# Reading the interface of a minibinder against pseudouridine synthase

The surface this binder covers is a patch of strands edged by loops and short stretches of helix, where nonpolar side chains lie among charged ones. It belongs to a pseudouridine synthase from Chloroflexota, and the binder is a three-helix protein of 66 residues. All structures and binding effects here are computed, not measured.

Target sequence: MEPRPTSSAILALLPWRNCRPSIRILKCRRWVMRARRPARAGASMTERLQKILARAGLGSRRNCETLILQGRVRVDGRPAKLGMRVDPEQAVITVDEEQLRLPAKPMYVLVNKPRGVLSSTRSQGGKPVVTDLVPAGRRLFPVGRLDLESEGLMLLTDDGDLANRLMHPRYEHEKEYRVLLNRMPDARQLETWRRGVVLADGHRTKPAKVLPERNPNEPWVRVVIREGHKRQIRETARALGLHVRRLIRVRFGPLELGDLQSGAWRPLSEGELKRLEKASVRPSTRRAAPRKTRRKAKPGTSSRRRS

Starting binder: MSRSERALKMLKDYKKFYEEHADDFSPEDFRRFMESIFKNLGDLELTDEMIEVLREIFEEFLRRNQ

Predicted starting complex, target first:
Amino acid sequence: MEPRPTSSAILALLPWRNCRPSIRILKCRRWVMRARRPARAGASMTERLQKILARAGLGSRRNCETLILQGRVRVDGRPAKLGMRVDPEQAVITVDEEQLRLPAKPMYVLVNKPRGVLSSTRSQGGKPVVTDLVPAGRRLFPVGRLDLESEGLMLLTDDGDLANRLMHPRYEHEKEYRVLLNRMPDARQLETWRRGVVLADGHRTKPAKVLPERNPNEPWVRVVIREGHKRQIRETARALGLHVRRLIRVRFGPLELGDLQSGAWRPLSEGELKRLEKASVRPSTRRAAPRKTRRKAKPGTSSRRRS
Amino acid sequence: MSRSERALKMLKDYKKFYEEHADDFSPEDFRRFMESIFKNLGDLELTDEMIEVLREIFEEFLRRNQ
């Protein structure tokens, strides 16, 4: 048995930042060849073949069973049997000599956006874009936006339906930021921030949660808002006589930045995806029929919008 | 949950992601993918389970880039 490598030994075999890509790939291949073991049987990802064929769009399950019985389906070059279980990620499935293609699964990734990176798919003025941080040969797009100088949590995906639901104003997801200011706000500034301010462009901000962090050496505050007014936190700070030095989004709805380092990315966990899907599902409710009215705002009513 | 347990869970998420999307990865994409993994692991001492997950990711890469 070969001794188990330490983290330092593994890092020595992996791609280095200072090495050319071709050299790093060769070293990666050598490490795997030295550690090679017999291929493990795929087990947990198998499905019935007719289900795989139906998912690929070849027809109903009955129609796909007929294709199998007719001998038109091969798995790894061998004629398929009815009821056969196959791992479509490891097997080559052909129908009438053409390789089966399954629809691509959506990608969901979290990025810690650094400063100076655009929240877009296209560069403006030669600036880097957030999608360049993720190594994918697929077009991803950001869900929501962060200012060029802002940092932190962004979701990237190619699932347009989920993205549209997450960005819809109706759902008003909480967004949490760490804000480094030029000085710690006093009690009056905190109270004013919490109640709302009128910004230079005339917008009145909604109430927000604002909590100074306990570290007395740096004036960090946590800010939770549900609205997405452009540059809101920066302009709110300016209205209070404060200046934002750093702005880091640490939470979007059920998603948290956690330990993800600046400029890094990671996949979404299954649990995170389920929480996002749950948070974006429309409540099953009956909607009142539209009323035919010439509406006027009544004095003294809530400022919440009509429905 | 310990740091090692969080790291193992994260590595399994990366492995699943690679297995699902490997056809979209160039060799340069794989390099950047591995750099992200090690950046997030930091100086953590790798357990036997973590080493096995990393090996499985590398084997899948080599299989696809034969």

Each candidate is made from the current lead, initially the starting binder, and compared with it. Mutations always refer to the binder.

## 1. What does R32F do in helix 2?

R32F scores about level with the current lead and is not kept. Arginine hydrogen-bonds to the backbone of target D132 and touches P135, while phenylalanine lies against target L133, V134 and P135. Nonpolar contact may make up for the lost bond.

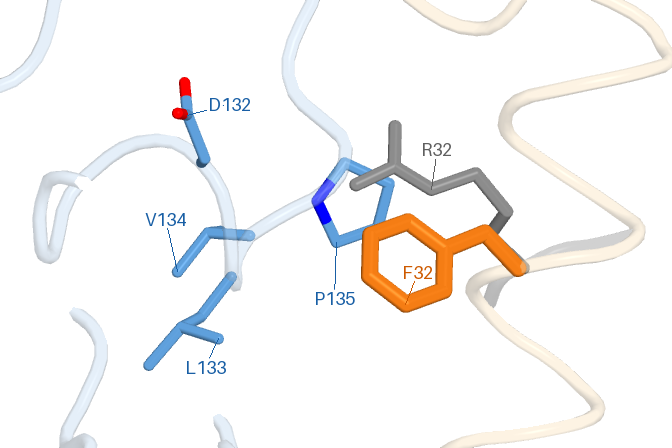
R32F beside target D132, L133, V134 and P135, with the old side chain gray, the new one orange and target residues blue. Only one of the repeated predictions is pictured each time, with dashes for its possible hydrogen bonds; some don't hold up in repeat predictions, and the text doesn't count them.

## 2. How does the longer side chain of S36Q fare?

Predicted binding hardly moves, so serine stays. Glutamine gives up this helix 2 position's hydrogen bond to target W265 but rests against both A264 and W265, perhaps an even trade.

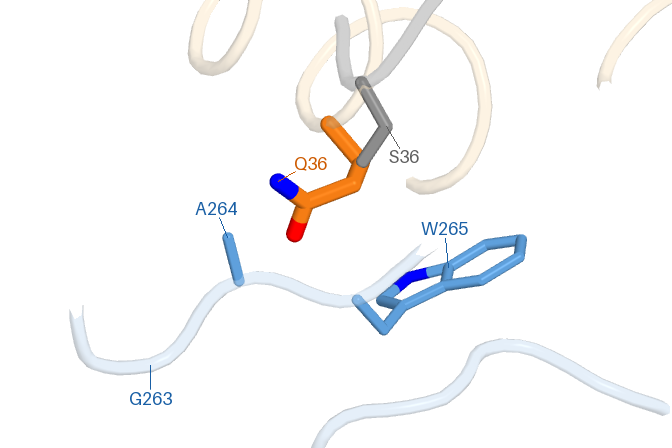
S36Q with target G263, A264 and W265.

## 3. What follows from D24E with F58L?

The pair is predicted to boost binding and becomes the current lead. In helix 1, glutamate keeps the salt bridge to target R138 but loses contact with M107. In helix 3, phenylalanine meets target L14 and V32, whereas leucine only grazes L14. The binder shifts, and these contacts explain neither the gain nor which mutation supplies it.

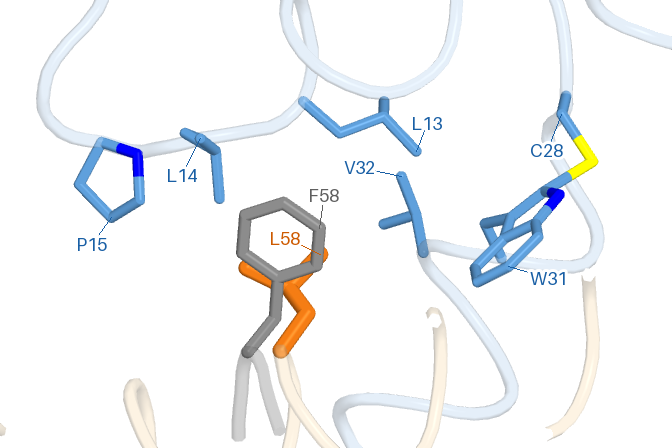
F58L among target L13, L14, W31 and V32.

## 4. Does the loop mutation G42Q matter?

It scores much like the current lead and is set aside. Glycine only brushes target S7, and glutamine finds no lasting partner. Binder S36 and K39 lose hydrogen bonds to the target at no evident cost.

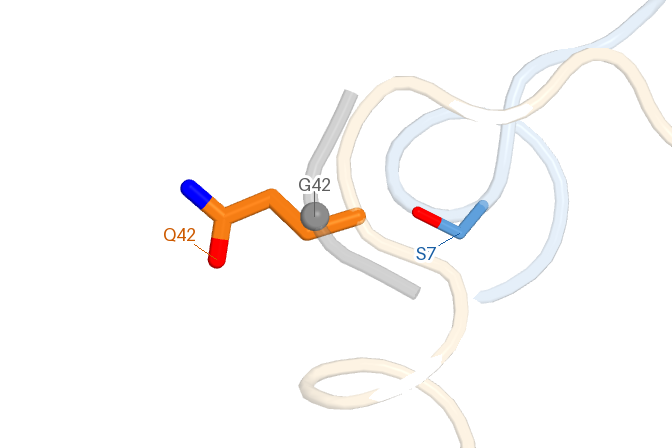
G42Q near target S7.

## 5. What happens with M10D and I51Y?

Predicted binding holds steady, and neither is kept. Position 10 in helix 1 loosens its contact with target R266, and position 51 in helix 3 leaves target P5 and W31. Binder K39 and N40 lose hydrogen bonds to the backbone of target S262 and W265, but gain nearby packing that may compensate.

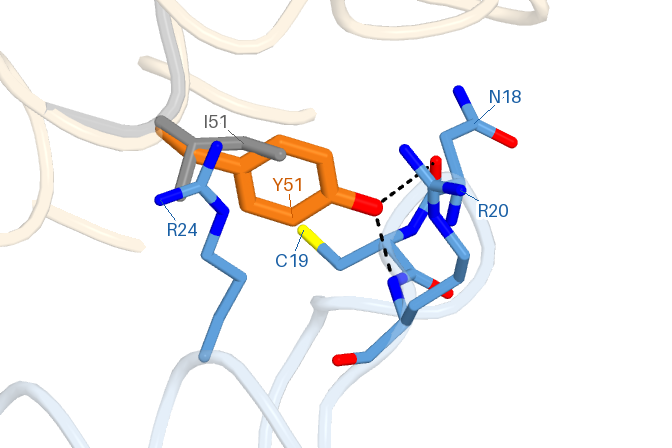
I51Y near target N18, C19, R20 and R24, with the old binder overlaid on the new pose.

## 6. How do Y14E and E45K affect the design?

This candidate scores far below the current lead and is dropped. In helix 1, tyrosine hydrogen-bonds to the backbone of target W265 and nestles against W265, R266 and P267; glutamate retains only P267. Loop position 45 loses its contact with target R4. Replacing a well-seated ring with a charge is the likelier cause, though neither mutation is tested alone.

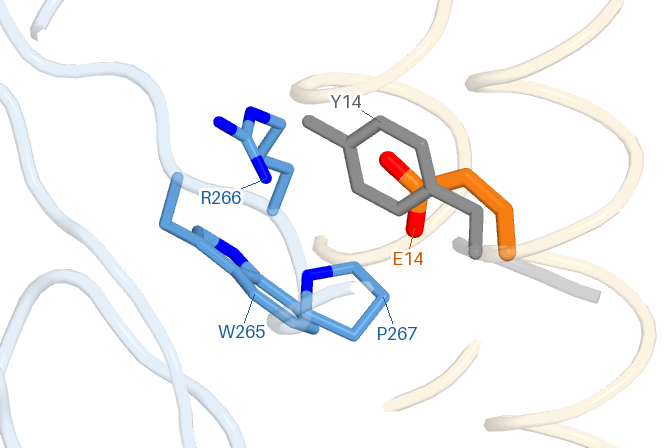
Y14E against target W265, R266 and P267.

## 7. What does F38L change?

It makes little difference to predicted binding, and phenylalanine stays. Leucine preserves this helix 2 position's contacts with target I10 and L11 while losing S7, so a smaller nonpolar group seems sufficient.

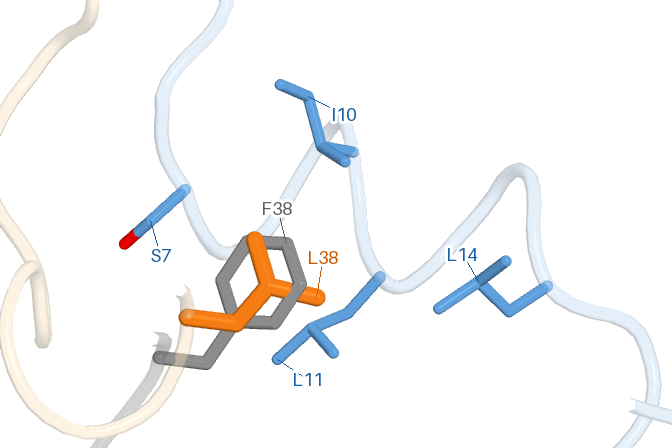
F38L with target S7, I10, L11 and L14.

## 8. Where do R32Y and E59K leave the design?

They score on a par with the current lead and are not adopted. Tyrosine keeps contact with target P135 but lacks the bond to D132, again suggesting that this bond is dispensable. In helix 3, lysine loses only faint contacts with target R34, A35 and R40.

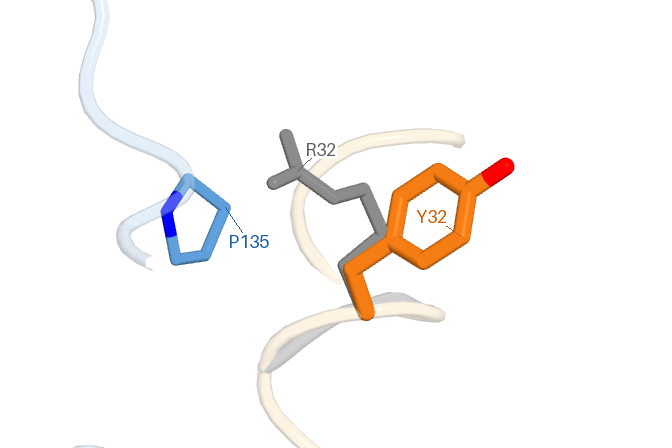
R32Y beside target P135, with the old binder overlaid on the new pose.

## 9. What is the effect of N40I?

N40I is predicted to diminish binding sharply, so asparagine stays. From helix 2, its amide hydrogen-bonds to the backbone of target Q261 and W265. Isoleucine's side chain can make neither bond and scarcely reaches target L260. Candidate 5 tolerates losing the W265 bond, so the damage probably comes from losing both with little packing in return.

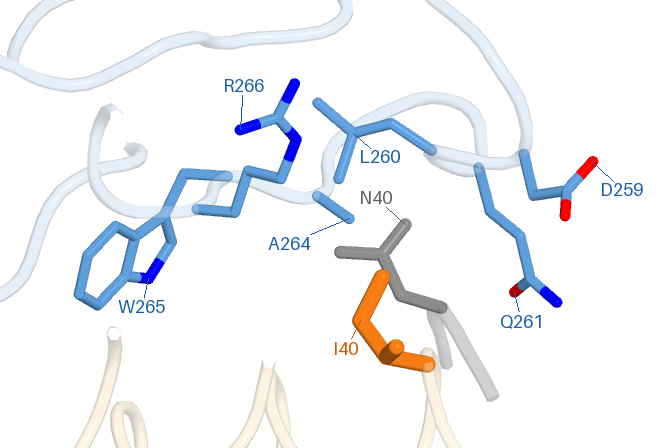
N40I among target L260, Q261, A264 and W265.

## 10. How does D23L with D29R compare?

It scores above the current lead, and both mutations carry forward. In helix 1, leucine removes a negative charge close to target E89. In helix 2, aspartate only skims target P135, while the longer arginine lies along P135 and G137. Either reduced repulsion or added contact could contribute.

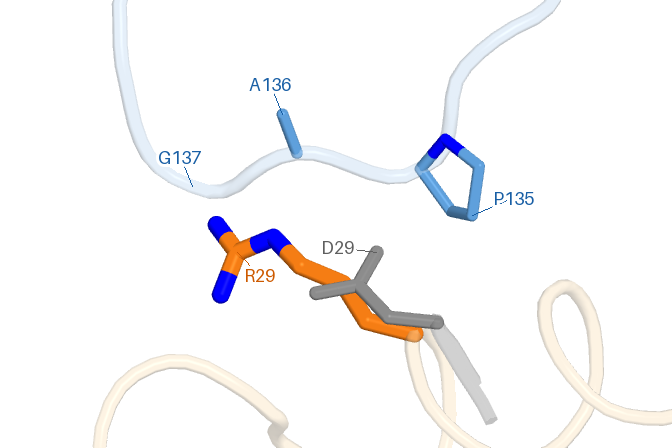
D29R alongside target P135, A136 and G137.

## 11. What comes of F38Y and L46A?

Predicted binding is essentially unchanged, and the current lead stands. Both original residues lightly touch target I10. Tyrosine instead meets target W16, while alanine in the loop has no stable contact, suggesting that little depends on those light touches.

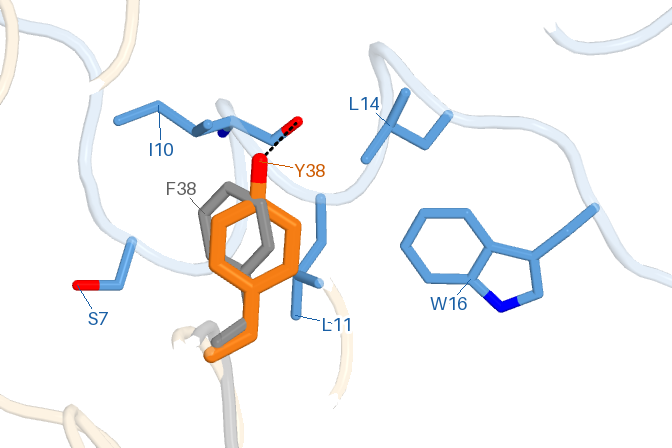
F38Y with target I10, L11, L14 and W16.

## 12. What do L44F and E59N do together?

Together they score below the current lead and are discarded. Loop position 44 has no lasting target contact before or after. At position 59, glutamate rests against target R37, while asparagine only brushes R37 and P38. Since candidate 8 tolerates losing this glutamate, the contacts offer no clear explanation.

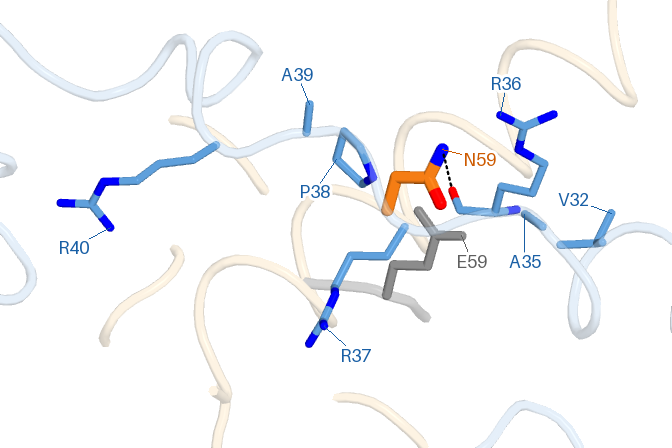
E59N near target R36, R37, P38 and R40.

## 13. How does the design respond to F17V and R31W?

The pair is predicted to diminish binding greatly and is not kept. In helix 1, phenylalanine spans target M107, V109, W265 and P267; valine reaches only the last two. In helix 2, position 31 trades a faint contact with target R24 for packing against W16. The binder shifts, and its Y14 loses the hydrogen bond to target W265. An underfilled nonpolar patch is a plausible cause, although R31W may share the blame.

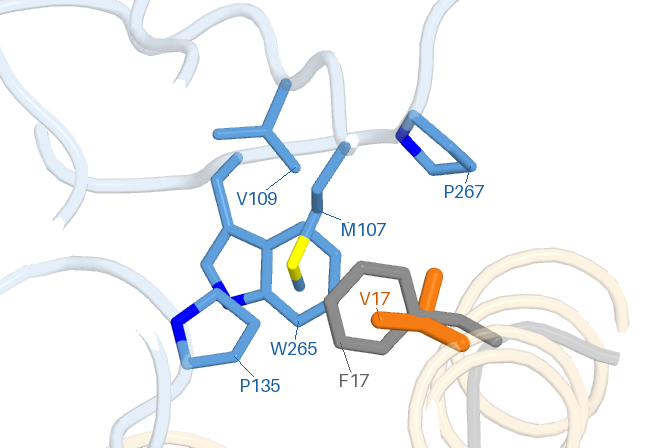
F17V facing target M107, V109, W265 and P267.

## 14. What results from L46W with F61V?

The candidate roughly ties with the current lead, which stays. Position 46 swaps a glancing contact with target I10 for one with P5, and position 61 in helix 3 has no steady partner either way. Both appear peripheral in these poses.

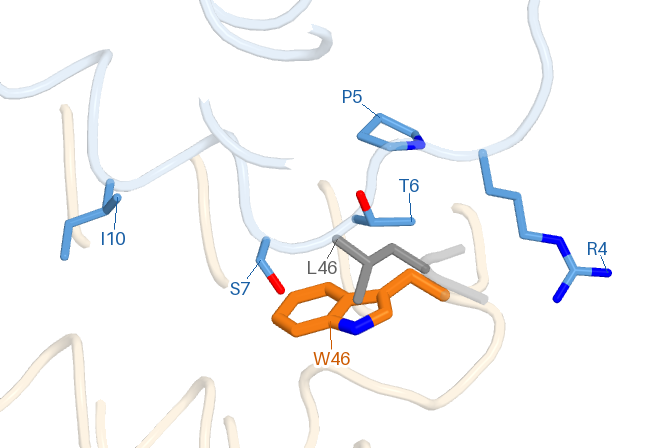
L46W near target P5, S7 and I10.

## 15. What does F33M do in helix 2?

F33M scores above the current lead and replaces it. Both side chains press against target W265, but the binder shifts, and its S36 now hydrogen-bonds to that tryptophan's backbone instead of its side chain. Flexible methionine may let the helix settle more comfortably than a rigid ring does.

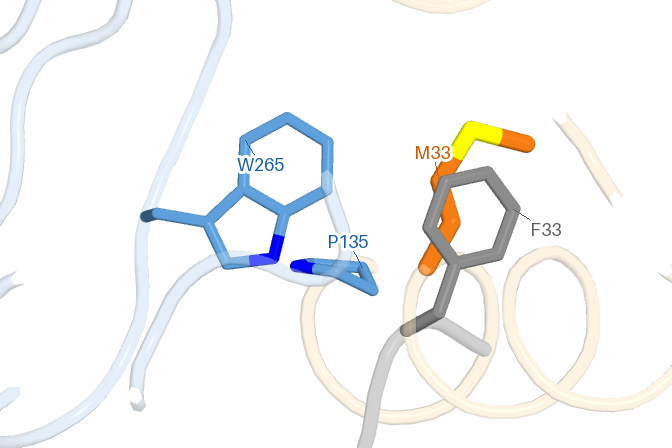
F33M with target P135 and W265.

## 16. What happens when L23D restores aspartate?

Predicted binding stays about the same, and leucine is retained. Leucine touches target E89, while aspartate makes no persistent contact. This suggests that D29R supplies most of the gain in candidate 10, although F33M is now also present.

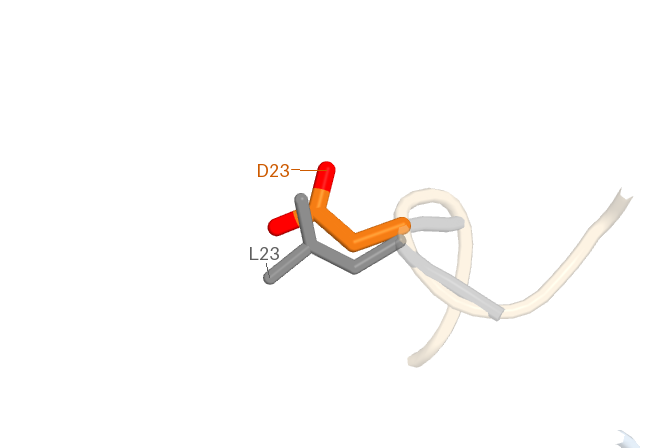
L23D, with the old binder overlaid on the new pose and no target residue close enough to draw.

## 17. Does removing a charge with E28Q matter?

E28Q scores about even with the current lead and is not adopted. Neither side chain at this helix 2 position engages the target steadily, which probably explains the indifference.

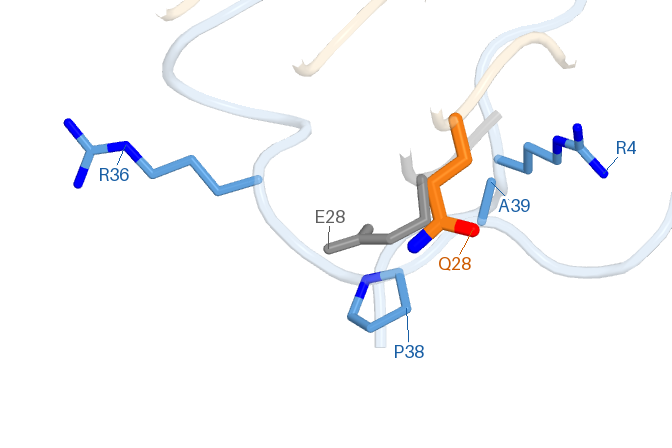
E28Q with target R4, R36, P38 and A39.

## What does this target want from a binder?

The best design is candidate 15, which carries D23L, D24E, D29R, F33M and F58L. It scores far above the start, and its interface is predicted with confidence.

Final binder: MSRSERALKMLKDYKKFYEEHALEFSPERFRRMMESIFKNLGDLELTDEMIEVLREILEEFLRRNQ

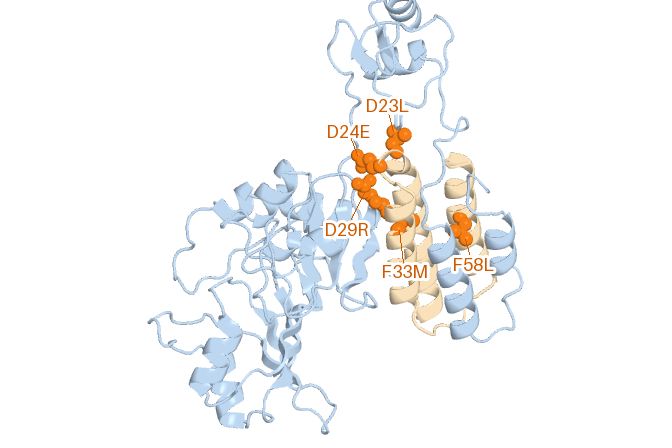
The final complex, with the target pale blue, the binder pale orange and side chains that differ from the start as orange spheres.

The predictions favor an interface built around target W265. On binder helix 1, that means aromatic residues: Y14 to pack and hydrogen-bond at W265, and F17 to cover target M107, V109, W265 and P267. The evidence for both comes from paired mutations. On helix 2, single mutations support a flexible nonpolar methionine at position 33 and an asparagine at 40 that bonds to the target backbone.

At the rim, the favored design places a long arginine at position 29 against target P135 and G137, and an acidic residue at 24 opposite target R138. Binder positions 23, 28, 32, 36, 38, 42 and 46 tolerate the alternatives tried. The predictions argue against a negative charge at 14, a small side chain at 17, or a nonpolar replacement for the amide at 40.